Mutating a nanobody against a RepB-like DNA primase domain-containing protein

Target, a RepB-like DNA primase domain-containing protein from Bacillota (possibly a single domain of it): MNVSALEILQSLLNPEDTACFRIFDDQKEGTFTGQKLSVECGKYQSIEAMLKQHNKMNRGIFFVVNSGGHDDGSITRINAQFVECDDLSFEEQQKQIDEFSLPPSMIIKTKKTLHTYWFIKDSNVSEFRGIQKRLVKQFKGDTMCINESRVMRLPGFYHCKSDPGNGGVHCIPSRAQIYPGTDVGGATGDRSENRRDKTRYGEG

Starting binder, a nanobody (VHH) of 112 residues: EVQLVESGGGLVQAGGSLRLSCVASGITVSKRQFAWYRQPPGNERDWVATISKKEILYADSVKGRFTVSRDNAKNTLYLQMNSLEPEDTATYYCWDISKQIWGQGTLVTVSS

The site on the target comprises a helical stretch from Ser46 to Met57, strand residues including Gln35, Leu37, Ser38 and Arg59, and a neighbouring loop. All structures and binding outcomes here are computed predictions, and none comes from an experiment. Residues are numbered sequentially along each chain, so the nanobody's numbers follow no antibody scheme.

At the start, the binder's framework lies against the helical stretch. Its Tyr37 touches target Ser46 and hydrogen bonds to that residue's backbone, while its Trp47 rests on target Ala49, Met50 and Gln53. Binder Asp60 forms a hydrogen bond with target Gln53 and a salt bridge with target Lys56.

Among the binder's loops, Gln33 in CDR1 hydrogen bonds to target Gln35, and Trp95 in CDR3 leans on target Ile47. In CDR2, Glu55 pairs with target Arg59, Leu57 sits against target His54 and Met57, and the backbone of Tyr58 hydrogen bonds to target Gln53. Each candidate is made from the working design, the best so far, and compared with it.

1. The Glu55Trp variant should bind the target far less tightly than the working design. Binder Glu55, in CDR2, offers a negative carboxylate to the positive side chain of target Arg59. Tryptophan replaces it with a large, neutral ring system, and the candidate has no reliable predicted placement on the target. The lost salt bridge is a likely cause, although added bulk could also contribute. Glu55 stays.

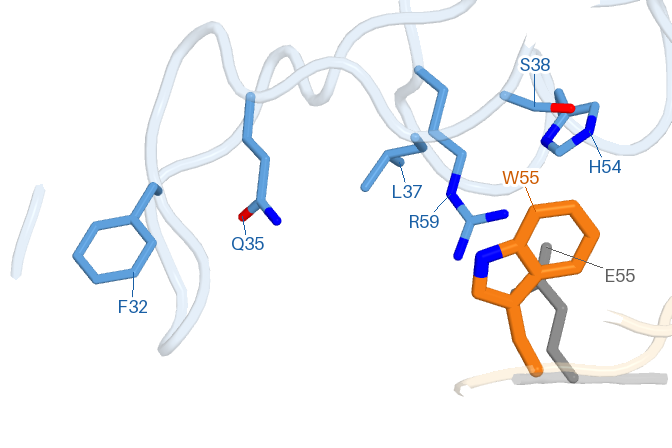
Glu55Trp near target Phe32, Gln35, His54 and Arg59, with the old side chain in gray, the new one in orange and target residues in blue. The close-ups each come from a single predicted structure, whose polar contacts are dashed; the discussion ignores those that don't recur across predictions.

2. With the mutation Leu57Val, the binder is predicted to hold the target about as strongly as before. Leucine at this CDR2 position lies against His54 and Met57 of the target helix. The shorter valine keeps Met57 and exchanges His54 for Gln53. Both side chains are branched and nonpolar, which probably lets either cover this part of the helix. With no clear gain, the working design keeps Leu57.

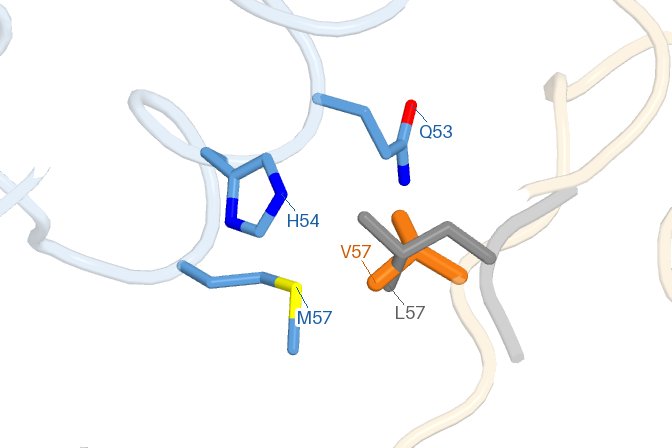
Leu57Val beside target Gln53, His54 and Met57.

3. Logged Glu55Gln. Predicted affinity for the target: much worse. Glutamine has nearly the size and shape of glutamate and can still form hydrogen bonds, but its neutral amide cannot make the salt bridge to target Arg59. No dependable binding arrangement emerges. Since this mutation adds almost no bulk, it points to the negative charge as what the binder needs here. Glu55 is retained.

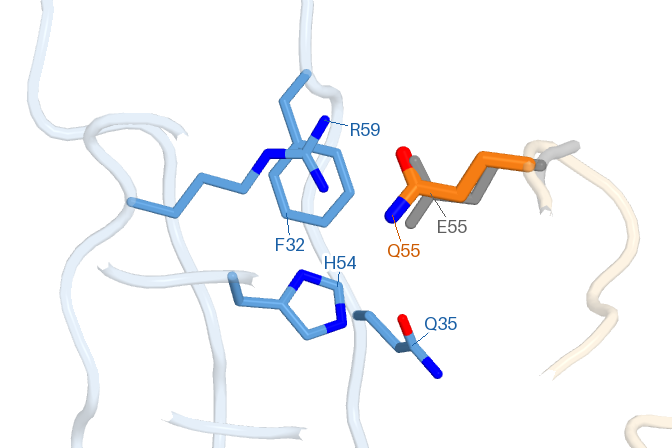
Glu55Gln, with the variant laid onto the earlier design's pose, near target Phe32, Gln35, His54 and Arg59.

4. Note on Lys54Asp, Glu55Asp, Leu57Gly and Tyr58Asn, made together in CDR2: they greatly weaken predicted affinity. In the working design, binder Lys54 only grazes target Thr33, while Glu55, Leu57 and Tyr58 engage target Arg59 and the helix. The candidate cannot be placed with confidence. Aspartate keeps the charge at position 55 but has a shorter reach, and glycine removes the side chain that covers target His54 and Met57. Either could matter, but the mutations cannot be judged separately. None is kept.

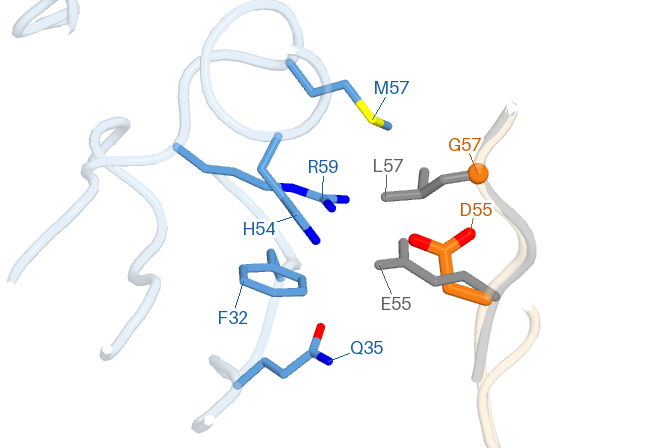
Glu55Asp and Leu57Gly, with the variant laid onto the earlier design's pose, near target His54, Met57 and Arg59.

5. The variant combining Thr50Val, Glu55Met, Leu57Asn and Tyr58Lys should bind much less tightly than the working design. Binder Thr50 makes only glancing contact with target Met50, and Tyr58 bonds to target Gln53 through its backbone. Methionine at 55 removes the charge facing target Arg59, and asparagine at 57 puts a polar amide where leucine meets the helix. Again the complex has no trustworthy arrangement. The result fits a need for charge at 55 and nonpolar contact at 57 without isolating either, and the working design is unchanged.

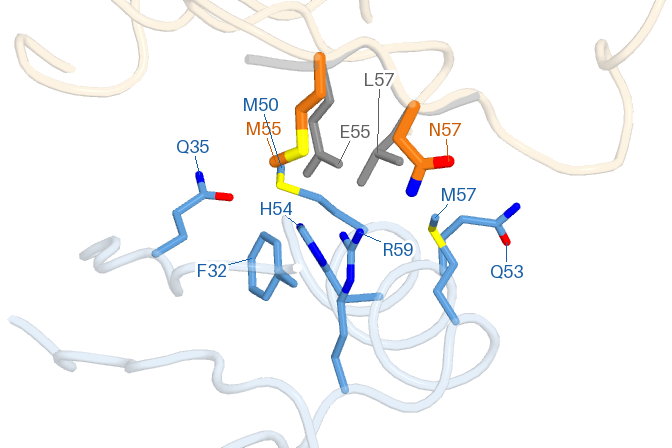
Glu55Met and Leu57Asn, with the variant laid onto the earlier design's pose, near target Gln53, His54, Met57 and Arg59.

6. If the binder carries Leu57Ala, it is expected to bind far less strongly. Alanine is still nonpolar, but it offers only a methyl group where leucine reaches target His54 and Met57, and the candidate's position on the target becomes uncertain. Since valine is tolerated, the inference is that this position needs a minimum of hydrophobic bulk, which alanine lacks. Leu57 remains.

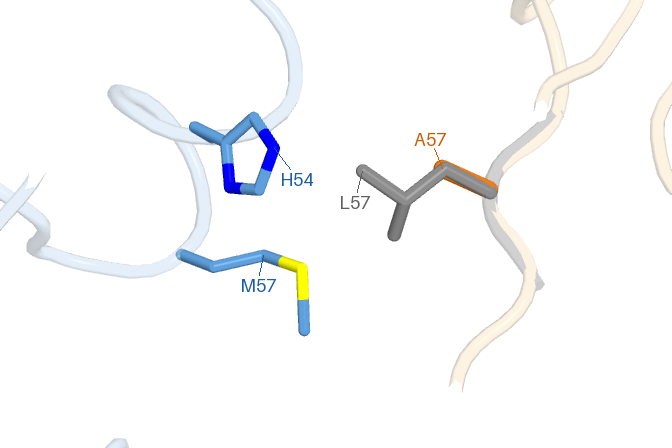
Leu57Ala, with the variant laid onto the earlier design's pose, beside target His54 and Met57.

7. Logged Ser98Asp. Predicted affinity for the target: improved. Neither serine nor aspartate at this CDR3 position keeps a consistent contact with the target. The binder does shift on the site, and the backbones of its framework residues Arg45 and Trp47 gain hydrogen bonds to target Ser46. The new charge may act indirectly, perhaps through the shape of the loop, but the contacts do not show how. Asp98 enters the working design.

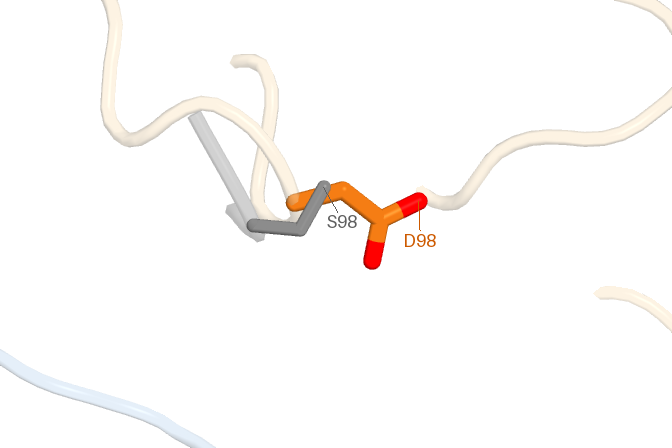
Ser98Asp, with the old binder laid onto the new pose and no target residue close enough to be drawn.

8. Note on Leu57Asn: it sharply weakens predicted affinity. This mutation, earlier part of a group, now appears alone, and it leaves the binder without a credible placement. Asparagine is close to leucine in size, so the likely problem is polarity. An amide laid against target His54 and Met57 would give up water without supplying leucine's hydrophobic contact. Position 57 appears to need both sufficient size and nonpolar character, and Leu57 stays.

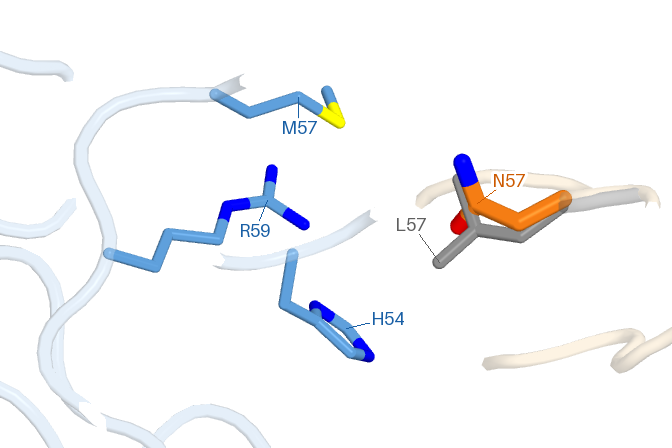
Leu57Asn, with the variant laid onto the earlier design's pose, near target His54, Met57 and Arg59.

9. The Glu55Pro variant should bind far less tightly than the working design. Proline cannot pair with target Arg59, and its ring also restricts the backbone of CDR2. The prediction settles on no convincing complex. Tryptophan, glutamine and proline differ widely in shape but all lack the carboxylate, so loss of the salt bridge is the simplest shared explanation. Glu55 is kept.

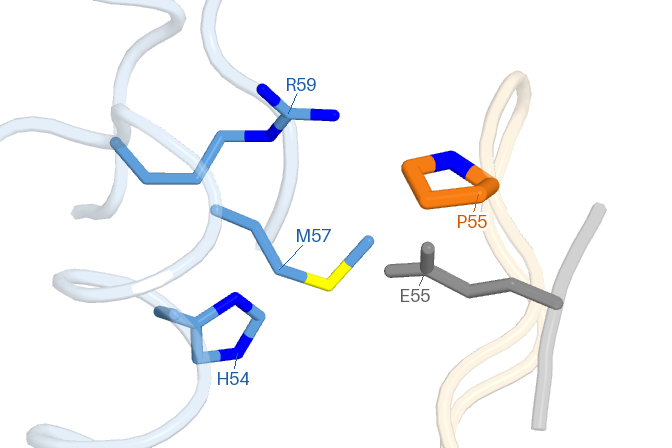
Glu55Pro near target His54, Met57 and Arg59.

10. With Ile97Tyr, the binder is predicted to hold the target less strongly. Isoleucine at this CDR3 position only brushes target Val39 and Glu40, whereas tyrosine settles against target Gln35, Leu37 and Met50. Elsewhere, a hydrogen bond present in the working design, from binder Lys63 to target Gln53, disappears. Fitting the ring may disturb the rest of the interface, though the contacts do not establish this. More local contact does not guarantee a better design, and Ile97 remains.

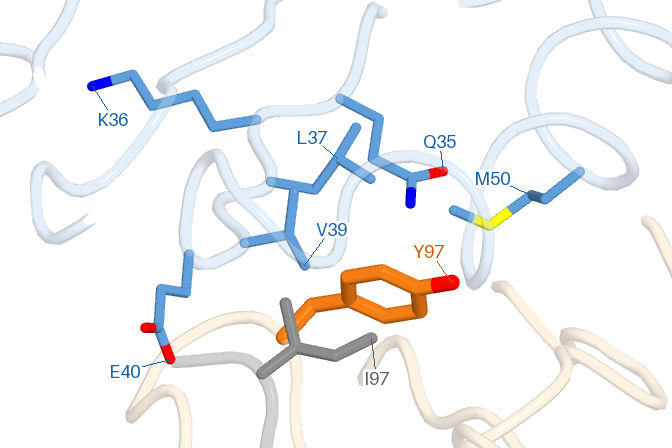
Ile97Tyr among target Gln35, Leu37, Val39, Glu40 and Met50.

11. Logged Ser52Tyr. Predicted affinity for the target: greatly improved. The small serine in CDR2 has no lasting contact with the target. Tyrosine reaches target Phe32, Gln35 and His54, lying against all of them and hydrogen bonding to Gln35 and His54. A ring tipped with a hydroxyl plausibly suits this spot, where aromatic surfaces and polar groups from the loop, strand and helix come together.

The binder also shifts. Its Tyr37 regains the hydrogen bond to the backbone of target Ser46, its Leu57 adds contact with target Gln53, and its Gln100 bonds to the backbone of target Ser38. The bonds from binder Arg45 and Trp47 to target Ser46 are lost, as is that from binder Lys63 to target Gln53. Tyr52 joins Asp98 in the working design.

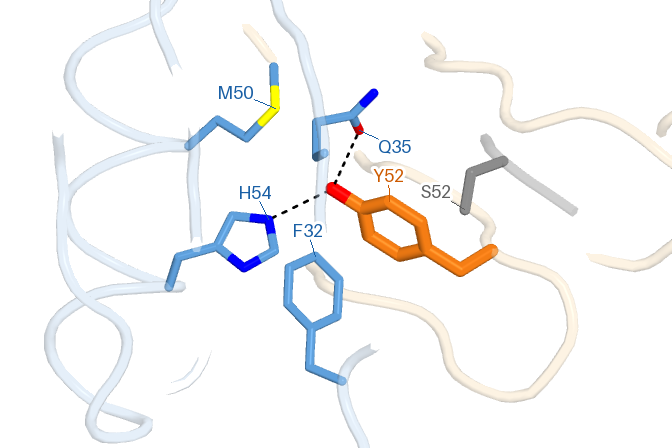
Ser52Tyr beside target Phe32, Gln35, Met50 and His54.

12. Note on Tyr52Phe: it weakens predicted affinity by a large margin. The mutation removes only the hydroxyl, yet the binder's ring loses both its hydrogen bonding to target Gln35 and His54 and its seat against them and Phe32. It touches target Leu37 instead. This suggests that the hydroxyl holds the ring in place and that aromatic bulk alone is insufficient. Tyr52 stays.

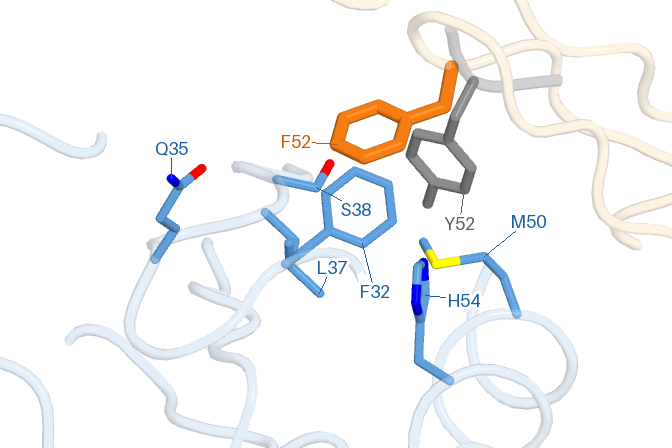
Tyr52Phe near target Phe32, Gln35, Leu37 and His54.

13. The variant with Leu57Asn, Trp95Val, Ile97Asn and Asp98Tyr should bind much less tightly than the working design. By this stage binder Leu57 covers target Gln53, His54 and Met57, and Trp95 rests on target Leu37. Binder Ile97 skims target Gln35, Lys36 and Leu37, while Asp98 has no steady partner. The candidate strips nonpolar surface from positions 57, 95 and 97 and yields no reliable complex. Leu57Asn was already very damaging alone, so little can be concluded about the CDR3 mutations. None is carried forward.

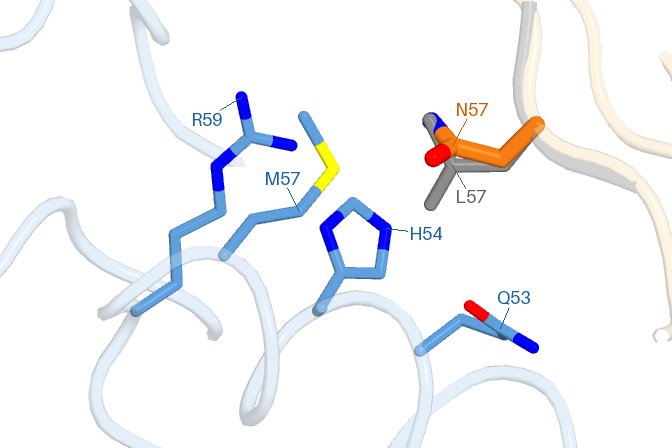
Leu57Asn, with the variant laid onto the earlier design's pose, near target Gln53, His54, Met57 and Arg59.

14. If the binder takes Lys53Pro, Ile56Thr, Leu57Ile and Gln100His together, it is expected to bind more strongly. Binder positions 53 and 56, in CDR2, make no sustained contact before or after. Isoleucine at 57 preserves leucine's contacts with target Gln53, His54 and Met57, consistent with a preference for branched nonpolar side chains. In CDR3, Gln100 bonds to the backbone of target Ser38, whereas His100 both hydrogen bonds to Ser38 and lies against it. That added contact may help, as may a stiffer CDR2 from proline, but no single mutation can be credited. All four enter the working design.

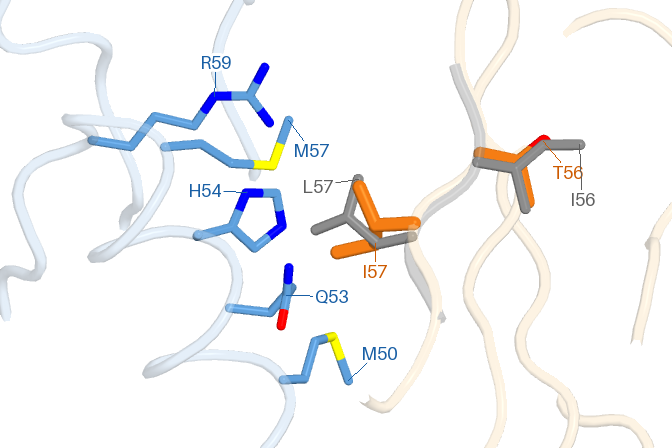
Leu57Ile and Ile56Thr near target Gln53, His54, Met57 and Arg59.

15. Logged Tyr52His. Predicted affinity for the target: worsened. Histidine is aromatic and can hydrogen bond, but it is shorter than tyrosine. It still touches target Gln35, while contact with target Phe32 and His54 and the hydrogen bonds to Gln35 and His54 all go. Taken with serine and phenylalanine, this suggests that the position needs both a ring and a polar tip at tyrosine's reach. Tyr52 is retained.

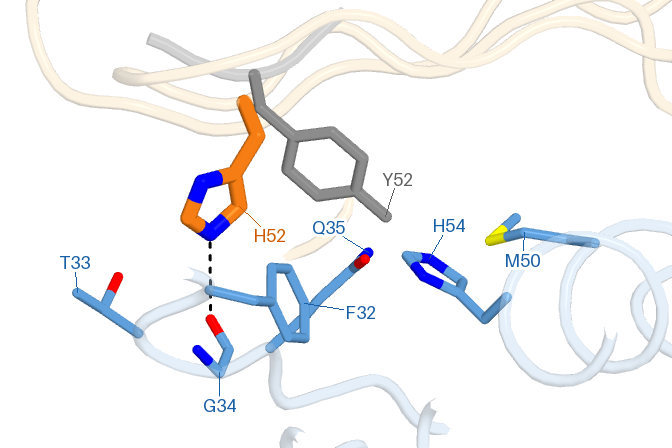
Tyr52His near target Phe32, Gln35, Met50 and His54.

The best design overall is candidate 14, which carries Ser52Tyr, Lys53Pro, Ile56Thr, Leu57Ile, Ser98Asp and Gln100His. It is predicted to bind far better than the starting nanobody, and its interface is modelled with confidence.

Final sequence: EVQLVESGGGLVQAGGSLRLSCVASGITVSKRQFAWYRQPPGNERDWVATIYPKETIYADSVKGRFTVSRDNAKNTLYLQMNSLEPEDTATYYCWDIDKHIWGQGTLVTVSS

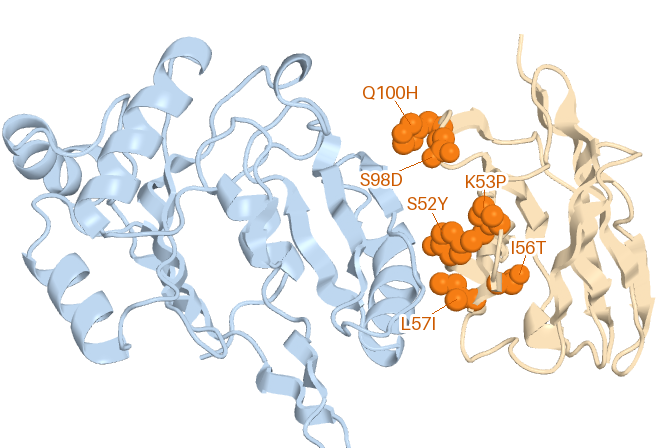
The whole final complex, with the target in pale blue, the binder in pale orange and side chains that differ from the start as orange spheres.

Against this target, the predictions most clearly favor a particular set of side chains in the binder's CDR2. Position 52 does best with tyrosine, whose ring and hydroxyl engage target Phe32, Gln35 and His54. Position 55 favors glutamate, paired with target Arg59. Position 57 favors a branched hydrophobic residue against target Met57 and its helix neighbours: leucine and valine perform similarly, and isoleucine appears in the best design.

Around these, the modelled interface uses binder Gln33 on target Gln35, Tyr37 on target Ser46, Trp47 on target Ala49, Met50 and Gln53, Asp60 on target Lys56, Trp95 on target Leu37, and His100 on target Ser38. None of these is varied alone, so their individual importance is less certain. Asp98 is also favored over serine, despite having no steady contact.

The predictions argue against removing the charge at binder position 55, placing a very small or polar residue at 57, giving up tyrosine's hydroxyl or reach at 52, and introducing tyrosine at 97. Multiple mutations that disrupt both 55 and 57 also fare poorly, so the favored course is to preserve that salt bridge and hydrophobic contact while varying the positions around them.